# A nanobody against Dictyostelium stromal cell-derived factor 2-like protein

The target, stromal cell-derived factor 2-like protein from Dictyostelium discoideum: NESQYEDHPITKVTYGSMVKLAHVPTNFRLHSHKVSYGSSGGGSGQQSVTGFPENDDTNSLWVIKGPHGNRVLQGTVVKNGDIIRLVHSNTKKNLHSHLAVSPLTKQNEVSCFGENGEGDTGDNWIVETESGKEWMRGQVVRFKHADTKTYLQAIESAKYQNPIPGQIEISGGKSKNEDTKWRTEEGIYFDEK

The starting nanobody (VHH): QVQLQESGGGLVQPGGSLRLSCAASGFTFDDYFMNWVRQAPGEGREWVSSIDTDGEFKYYADSVKGRFTIARDNVKNTLYLLMDSLKSDDTAVYYCARTDGLDSGYWDGFSSWGQGTQVTVSS

Structure prediction before any mutation:
Amino acid sequence: NESQYEDHPITKVTYGSMVKLAHVPTNFRLHSHKVSYGSSGGGSGQQSVTGFPENDDTNSLWVIKGPHGNRVLQGTVVKNGDIIRLVHSNTKKNLHSHLAVSPLTKQNEVSCFGENGEGDTGDNWIVETESGKEWMRGQVVRFKHADTKTYLQAIESAKYQNPIPGQIEISGGKSKNEDTKWRTEEGIYFDEK
Amino acid sequence: QVQLQESGGGLVQPGGSLRLSCAASGFTFDDYFMNWVRQAPGEGREWVSSIDTDGEFKYYADSVKGRFTIARDNVKNTLYLLMDSLKSDDTAVYYCARTDGLDSGYWDGFSSWGQGTQVTVSS
């Protein structure tokens, strides 16, 4: 990447930033909405999380916050190994995982959880950067769920039909692979403080 | 006591238009994705269209894209299907259905259905 440009844009990802997260292999964005998981077949009934195929989607915006129970000052740079929450901007619920079973691939369900912004430790995700250092805009990142030790993933063949045809199942997977790679996309990035 | 009541069906010539309505009661309408599903004589059910809770995203089966428009009025708790350029293949009973959850079964997420309204496209 070119380092000789004057007036480089904000390149670091900070707490408080509101971003879209693209799944590297598919370019689908991490998305949530008020459609809940069903309770038959091991689902939790919590708000579902999917991969969304379109760029222009406000339900793909996530605010980066500190771990459950801890506040982290806006503008603090997110580093490899940090524990964060990803808060769904439109519904104010936290990206969450647990032992409930995902509908299509039957892996760990990934949901949105938390009333009034309050959740539990199932909202905690460990940031793993490619470099092992700061989380940089556009660089490959992975999110390891702190409680279950599974990785946030999407599998291209696991697509929903009605009522949301073409959206992809999001789950927690045990293996670190290509399907666990994410990158930031457009959003509101706060400068380092 | 989820209640869904469809209306607006009828007999129409090919190329004609109809507007279906579904009056909803017994639940918080704007908390749910809503759907139109149809069933032709002697055939299985076919999902037609879905609309999210505030109408921002609308989904259509390939067979109806460009001809049908789903809409909702969250003040009146009413779901609509505007059907244009109707074909004989659109002849079916049309049902309003609430999405209760994402599930592995194609129809398992739909536990609340209306009684249906008949649409007949015939010359």
């Amino acid at each position: 990447n070119e380092s000789q440009y004057e007036d480089h844009p904000i390149t670091k990802v900070t707490y408080g930033s509101m971003v879209k997260l693209a799944h590297v292999p598919t370019n689908f964005r991490l998305h949530s909405h008020k459609v809940s998981y069903g309770s038959s077949g091991g689902g939790s009934g919590q708000q579902s999380v999917t991969g969304f195929p379109e760029n222009d989607d406000t339900n793909s915006l996530w605010v980066i916050k500190g771990p459950h129970g801890n506040r982290v000052l806006q503008g603090t740079v997110v580093k490899n190994g940090d524990i964060i929450r990803l808060v769904h901007s439109n519904t104010k619920k936290n990206l969450h995982s647990h032992l409930a079973v995902s509908p299509l691939t039957k892996q760990n369900e990934v949901s949105c959880f938390g009333e009034n912004g309050e959740g539990d430790t199932g909202d905690n995700w460990i940031v793993e950067t490619e470099s092992g250092k700061e989380w940089m805009r556009g660089q490959v990142v992975r999110f390891k769920h702190a409680d279950t030790k599974t990785y946030l993933q999407a599998i291209e063949s696991a697509k929903y039909q009605n009522p949301i045809p073409g959206q992809i199942e999001i789950s927690g997977g045990k293996s670190k692979n290509e399907d666990t790679k994410w990158r930031t996309e457009e959003g509101i990035y706060f400068d380092e403080k | 006591q989820v209640q869904l009541q469809e209306s607006g069906g009828g007999l129409v010539q090919p190329g004609g238009s109809l507007r279906l309505s579904c009056a909803a009661s017994g639940f918080t309408f704007d908390d749910y994705f809503m759907n139109w599903v149809r069933q032709a004589p002697g055939e299985g059910r076919e999902w037609v269209s879905s609309i999210d809770t505030d109408g921002e995203f609308k989904y259509y089966a390939d067979s109806v894209k460009g001809r049908f428009t789903i809409a909702r009025d969250n003040v009146k708790n009413t779901l609509y299907l505007l059907m244009d350029s109707l074909k004989s293949d659109d002849t079916a009973v049309y049902y309003c259905a609430r999405t209760d959850g994402l599930d592995s079964g194609y129809w398992d997420g739909f536990s609340s259905w209306g009684q249906g309204t008949q649409v007949t496209v015939s010359s």

The site consists mostly of target loops. One runs from Tyr160 to Gln167 and includes the nonpolar stretch Pro163, Ile164 and Pro165. Another spans Lys34 to Ser40. The target also presents Pro103 and Leu104, and a patch where Phe52, on a strand, lies near Asp57 and Asn59.

Numbering is sequential along each chain and follows no antibody scheme. Mutations are always in the binder, and each design is compared with the template, the best design so far. All structures and effects on binding are computed, not measured.

## The CDR2 and CDR3 loops

What does Glu56Gly + Gly101Leu do? Glu56 in CDR2 has no steady target contact, while Gly101 in CDR3 grazes target Ser36, Tyr37 and Gly38.

The design ranks lower, and the template stays. No reliable binding pose emerges. Leucine may crowd the target loop, or glycine may loosen CDR2, but the two effects cannot be separated.

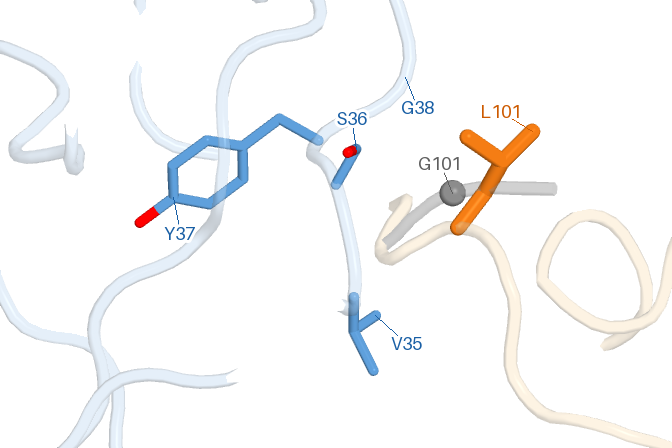
Gly101Leu beside target Val35, Ser36, Tyr37 and Gly38, with the old side chain gray, the new one orange and target residues blue. Here and below, any dashes link polar atoms that lie close in one sampled model; the description keeps to bonds found in a majority of the models.

How does Phe57Tyr + Asp103Thr fare? Phe57 in CDR2 rests against target Phe52, and Asp103 in CDR3 hydrogen-bonds to target Ser40.

Predicted affinity is far higher, and this becomes the template. Tyr57 keeps the ring contact and adds a hydrogen bond to target Asp57. Thr103 gives up the Ser40 bond and only brushes target Gly38, Pro103 and Leu104. The tyrosine hydroxyl plausibly suits the polar edge of the Phe52 patch, though removing the charge from binder position 103 may also contribute.

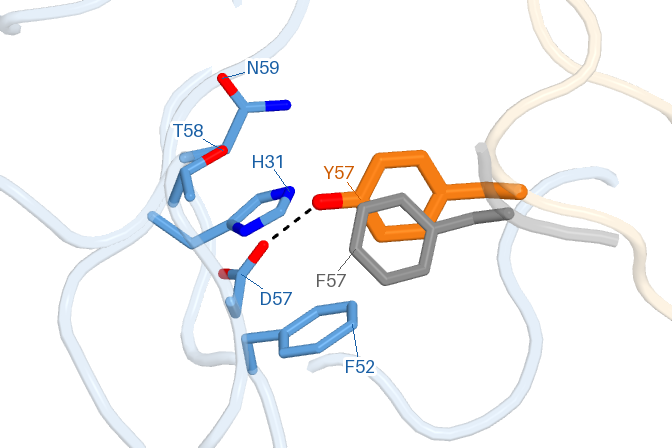
Phe57Tyr with target His31, Phe52, Asp57, Thr58 and Asn59.

What follows from Tyr106Gln? This CDR3 tyrosine lies against target Gln161, and its backbone hydrogen-bonds to target Asn162.

The mutation is predicted to be tolerated, with no gain, and is not kept. Gln106 contacts both residues and hydrogen-bonds to Asn162, including its backbone. A long polar side chain can apparently stand in for the ring.

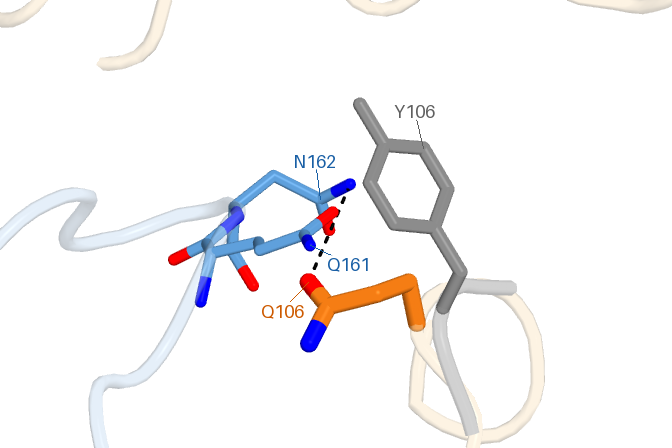
Tyr106Gln with target Gln161 and Asn162.

What is the effect of Leu102Ser? Leu102 in CDR3 sits among target Val35, Tyr37, Tyr160, Pro163 and Ile164, and forms backbone-to-backbone hydrogen bonds with target Ser36 and Gly38.

The predicted effect is strongly negative, and the binder cannot be placed with confidence. Serine could make the same backbone bonds, so the likely loss is the nonpolar bulk that fills the space between the two target loops. Leu102 stays.

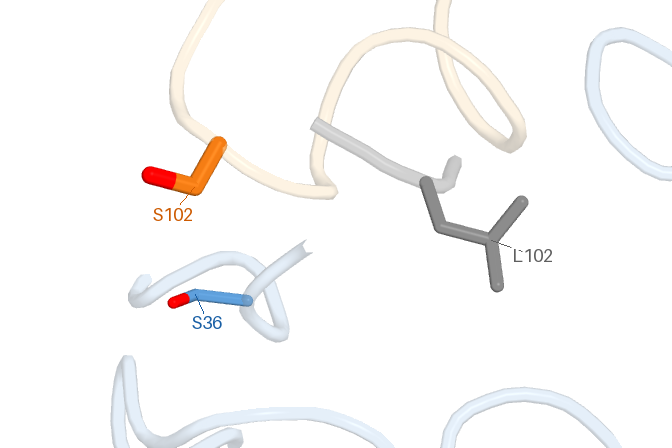
Leu102Ser near target Ser36, with the old binder laid onto the new pose.

What happens with Tyr106Gly, which removes the side chain lying against target Gln161?

This design ranks lower and is set aside. Gly106 hardly reaches target Asn162, the backbone hydrogen bond is gone, and binder Phe33 and Thr99 lose contact with target Pro163. Glycine may leave CDR3 too flexible to sit well against this loop.

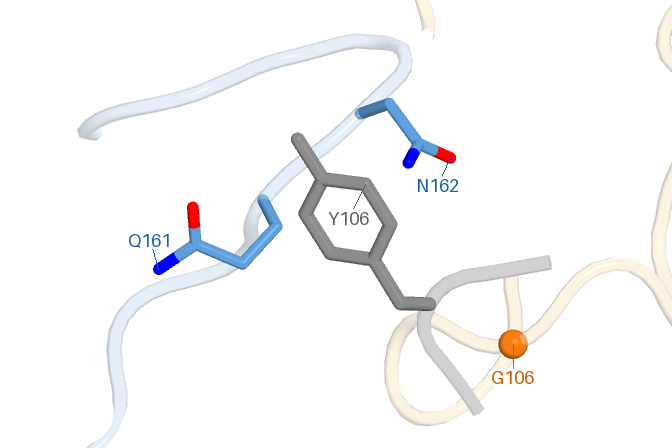
Tyr106Gly with target Gln161 and Asn162.

## Binder positions 59 and 104

How does Tyr59Ile + Ser104Glu compare? Tyr59 in CDR2 covers target Ile164 and Pro165 and hydrogen-bonds to Gln167. Ser104 in CDR3 lightly touches target Pro103, Leu104 and Lys106.

Predicted affinity is far lower, so neither mutation is kept. Glu104 forms a salt bridge with target Lys106, but Ile59 retains only the Pro165 contact, and binder Ser50, Tyr57 and Tyr106 lose hydrogen bonds to the target. The new charge pair seems unable to offset this wider disturbance, to which either mutation could contribute.

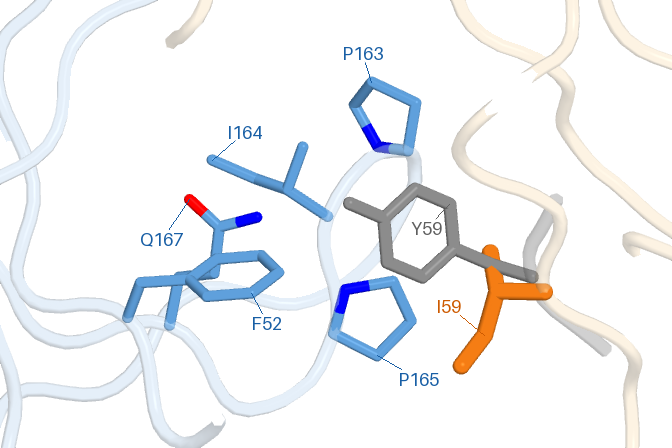
Tyr59Ile with target Phe52, Pro163, Ile164, Pro165 and Gln167.

What does Ser104Gly do, removing the side chain that skims target Pro103, Leu104 and Lys106?

The design ranks slightly higher and becomes the template. Gly104 still only grazes target Pro103 and Leu104, so the contacts do not explain the gain. Glycine may ease a close fit or a turn in CDR3.

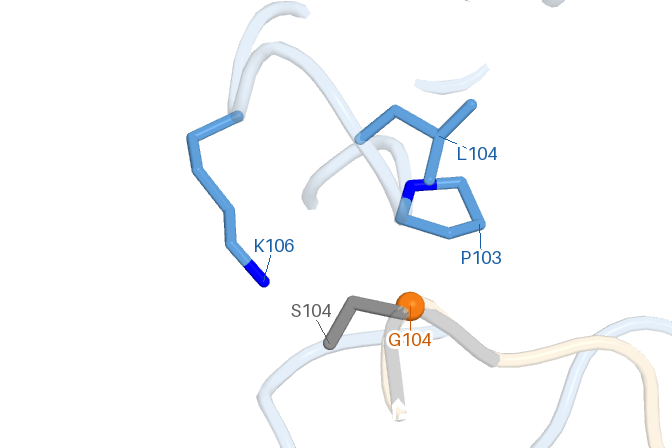
Ser104Gly with target Pro103, Leu104 and Lys106.

What about Tyr59Val, replacing the residue that spans target Ile164, Pro165 and Gln167?

It is predicted to be damaging, and Tyr59 stays. Val59 reaches only Pro165, and binder Ser50 and Tyr57 lose their hydrogen bonds to the target, as in the isoleucine design. A short, branched side chain probably lets CDR2 settle differently.

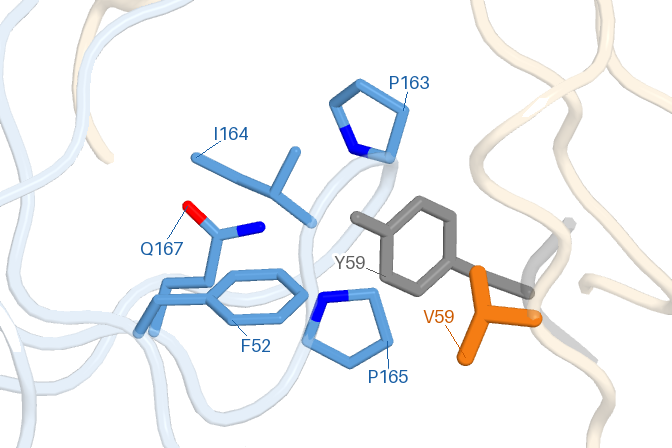
Tyr59Val with target Phe52, Pro163, Ile164, Pro165 and Gln167.

## The target's Phe52 patch and the loops facing CDR3

Where does Tyr57Phe + Tyr106Thr rank? In the current template, Tyr57 touches target Phe52 and hydrogen-bonds to target Asp57 and Asn59. Tyr106 meets target Gln161 and Asn162.

It ranks far lower and is dropped. Phe57 keeps the Phe52 contact but cannot make the hydrogen bonds. Thr106 keeps the backbone bond to Asn162 but loses Gln161, and binder Thr99 leaves target Pro163. The missing hydroxyl at position 57 is a plausible cause, although this pair alone cannot establish that.

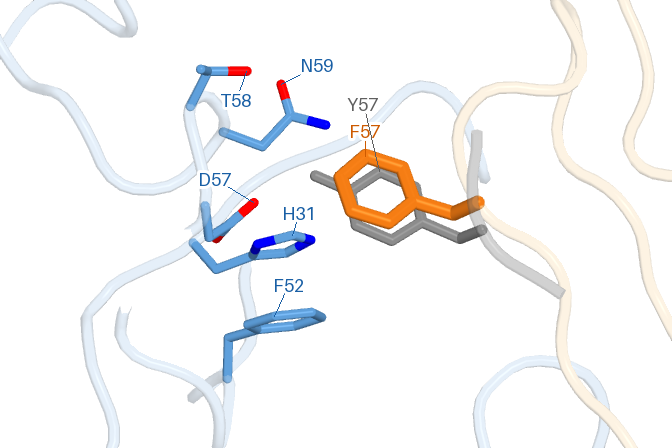
Tyr57Phe with target His31, Phe52, Asp57, Thr58 and Asn59.

What comes of Thr99Tyr + Gly104Phe? Thr99 in CDR3 rests on target Pro163, and Gly104 brushes target Pro103 and Leu104.

The pair is predicted to be severely damaging and is not kept. With no dependable pose, there are no new contacts to interpret. One or both rings may be too large for the available space.

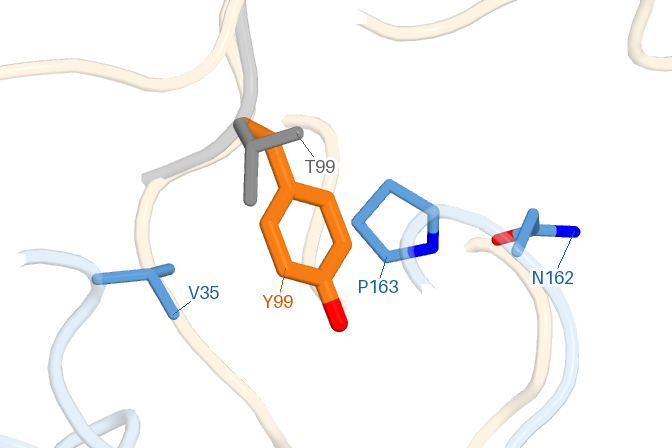
Thr99Tyr with target Val35, Asn162 and Pro163.

How does Tyr57Lys + Tyr106Thr fare? The tyrosines replaced are again those facing the target's Phe52 patch and its Gln161 and Asn162.

Predicted affinity is about the same, and the template stays. Lys57 lies against target Phe52, while Thr106 makes only slight contact with Asn162. Since the Phe57 design just tested also carries Thr106, lysine outperforms phenylalanine in this background. Like tyrosine, it offers a nonpolar stem and a polar tip, which may suit nearby target Asp57, although no salt bridge appears.

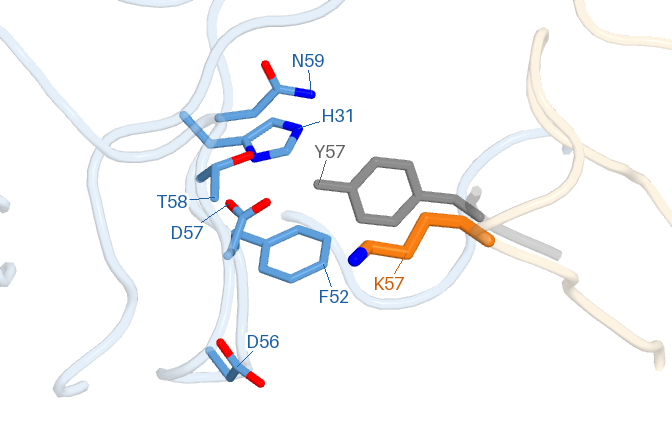
Tyr57Lys with target His31, Phe52, Asp56, Asp57, Thr58 and Asn59.

What does Leu102Ser do in the template that carries Gly104? Here Leu102 contacts target Tyr37, Tyr160 and Ile164, with the same backbone bonds to Ser36 and Gly38.

Again the design ranks far lower, lacks a reliable pose and is discarded. The repeat supports the reading of Leu102 as a hydrophobic anchor.

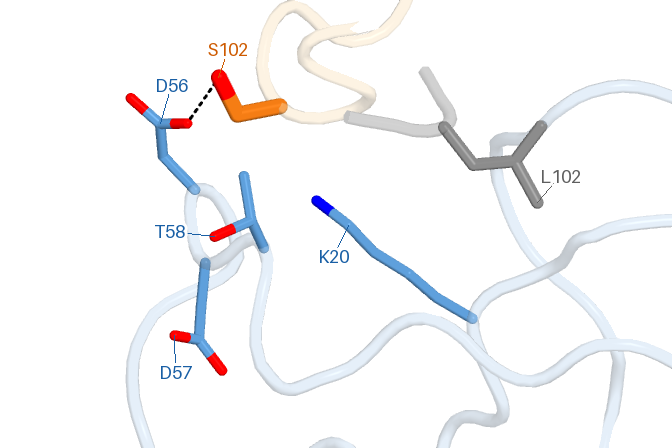
Leu102Ser with target Lys20, Asp56, Asp57 and Thr58, the old binder overlaid on the new pose.

What is the effect of Gly104Leu, where the binder passes lightly over target Pro103 and Leu104?

Predicted affinity is much lower, and glycine stays. The binder has no trustworthy placement. Although the neighboring target residues are nonpolar, there seems to be no room for a bulky side chain, or CDR3 cannot hold its shape with one.

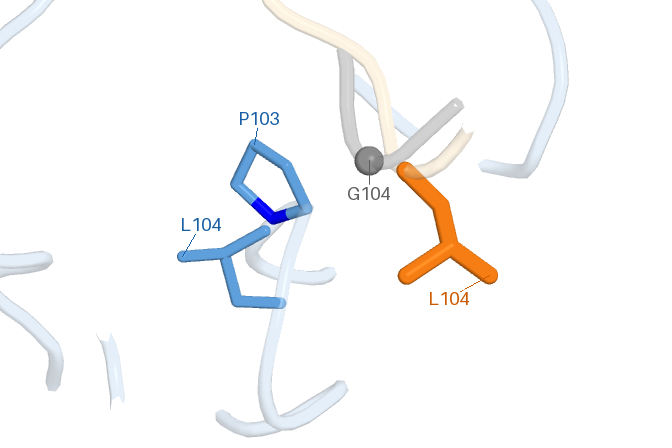
Gly104Leu with target Pro103 and Leu104.

How does Tyr106Gln behave in this template, where the tyrosine still meets target Gln161 and bonds through its backbone to Asn162?

The predicted effect is again neutral, and Tyr106 is retained. This time Gln106 only skims both residues, and the bond from binder Tyr57 to target Asn59 and the contact from binder Thr99 to target Pro163 disappear. The contacts do not explain the unchanged rank, but the ring appears dispensable.

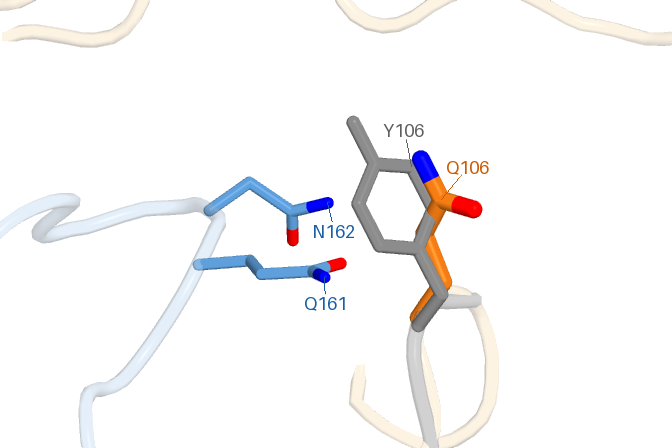
Tyr106Gln beside target Gln161 and Asn162.

What follows from Thr103Val? Thr103 makes only glancing contact with target Gly38, Pro103 and Tyr160.

The mutation is predicted to be slightly advantageous and enters the template. Val103 settles against target Gly38. Valine has nearly the shape of threonine, with a methyl replacing the hydroxyl, so it may fit closer without burying an unpaired polar group.

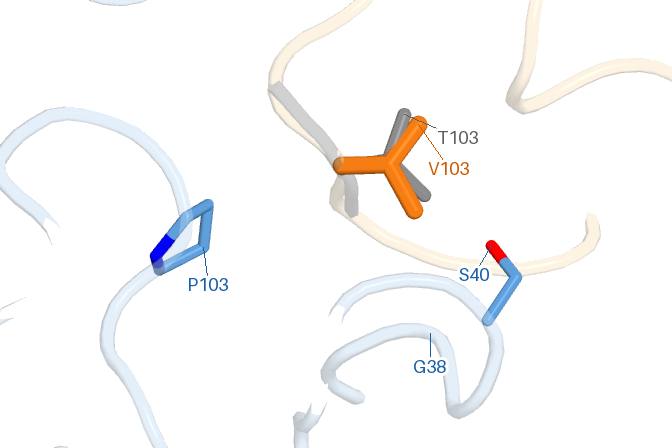
Thr103Val with target Gly38, Ser40 and Pro103.

## Around target Pro163

What happens with Ser50Leu + Phe110Leu? Ser50 in CDR2 touches target Pro163 and hydrogen-bonds to its backbone. Phe110 in CDR3 lies against target Asn162.

The predicted effect is strongly negative, no convincing pose is found, and the template stays. Leu50 adds bulk and cannot form the serine's hydrogen bond, while Leu110 lacks the flat ring. Either change could be responsible.

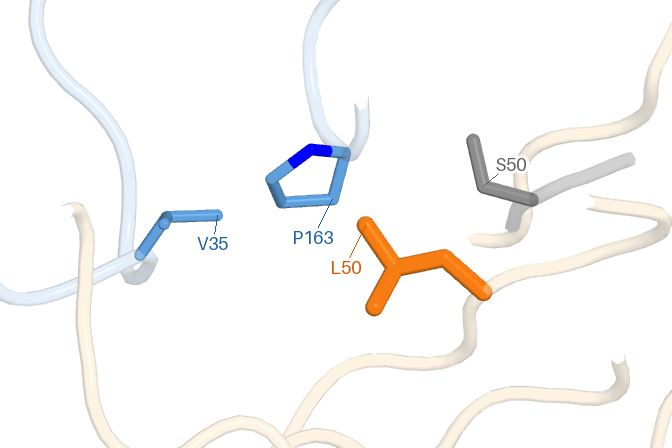
Ser50Leu with target Val35 and Pro163.

How does Asn35Trp compare? Binder Asn35, in CDR1, only just reaches target Pro163.

The design ranks far lower and is not kept. Its pose is uncertain, but the large indole probably crowds the space that receives Pro163. A light contact need not mean there is a cavity to fill.

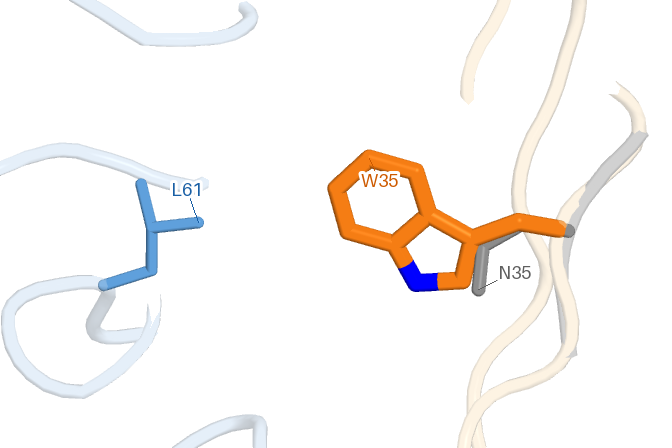
Asn35Trp near target Leu61, with the old binder superimposed on the new pose.

What does Tyr59Phe do? The tyrosine's ring covers target Ile164 and Pro165, and its hydroxyl bonds to target Gln167.

The design ranks about level, so Tyr59 remains. Phe59 keeps both nonpolar contacts without the hydrogen bond. Set beside the valine design, this suggests that the ring matters more than the hydroxyl here.

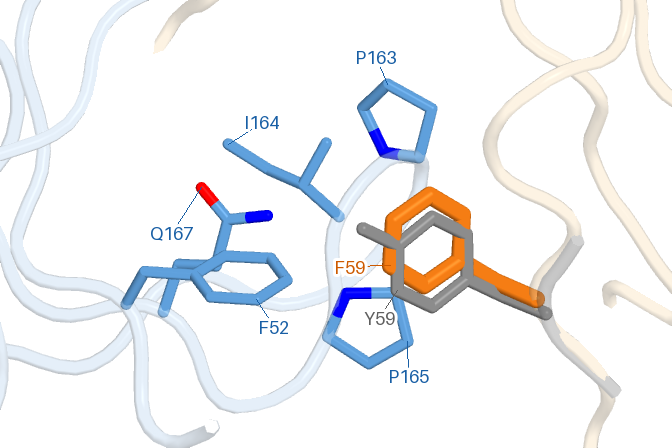
Tyr59Phe with target Phe52, Pro163, Ile164, Pro165 and Gln167.

What comes of Thr99Phe, replacing the threonine that rests on target Pro163?

Predicted affinity is lower, and Thr99 stays. Phe99 still touches Pro163, and binder Trp47, Thr53 and Leu102 gain contacts, but binder Tyr106 loses its backbone bond to target Asn162. The ring may push CDR3 out of its preferred fit.

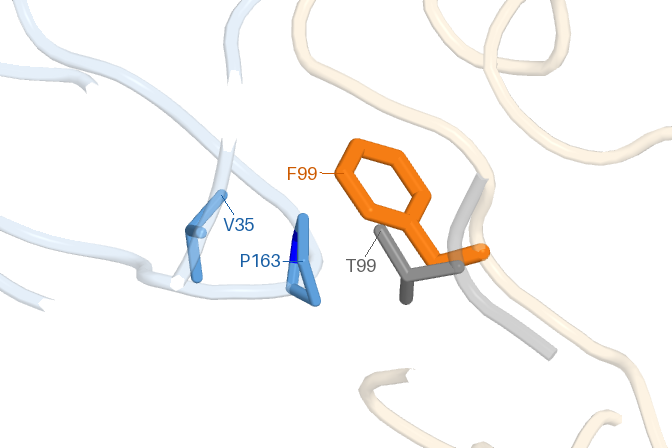
Thr99Phe with target Val35 and Pro163.

## The whole interface

The best design overall: QVQLQESGGGLVQPGGSLRLSCAASGFTFDDYFMNWVRQAPGEGREWVSSIDTDGEYKYYADSVKGRFTIARDNVKNTLYLLMDSLKSDDTAVYYCARTDGLVGGYWDGFSSWGQGTQVTVSS

It differs from the start by Phe57Tyr + Asp103Val + Ser104Gly, ranks far higher, and has a confidently predicted interface.

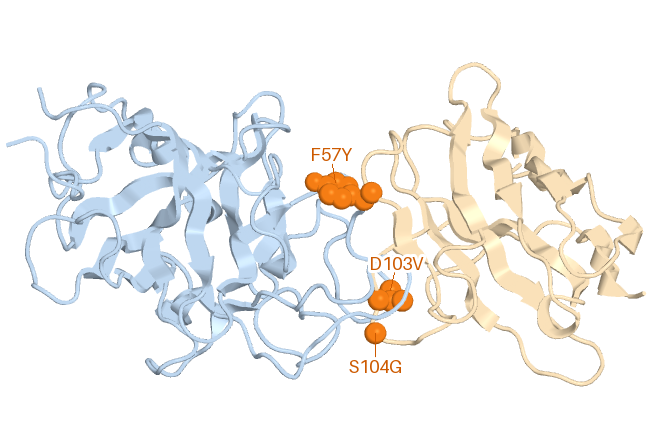
The final complex, with the target pale blue, the binder pale orange and the side chains that differ from the start as orange spheres.

The predictions favor a binder that surrounds the target loop from Asn162 to Pro165. Binder Phe33, Trp47, Ser50, Tyr59, Thr99, Tyr106 and Phe110 line this contact, although Phe33 and Trp47 are never varied and Ser50 and Phe110 change only together. Binder Leu102 bridges to the target's Ser36 to Gly38 loop, combining a hydrophobic side chain with backbone hydrogen bonds.

In CDR2, the predictions favor an aromatic ring at position 59, either tyrosine or phenylalanine. At position 57 they favor a side chain that lies on target Phe52 and ends in a polar group: tyrosine, or lysine as tested alongside Thr106. In CDR3, valine at 103 and glycine at 104 bring small predicted gains, and position 106 accepts tyrosine or glutamine.

The predictions argue against serine at binder position 102, glycine at 106, short branched side chains at 59, and bulky residues at 35, 99 or 104, where the fit appears to leave little spare room.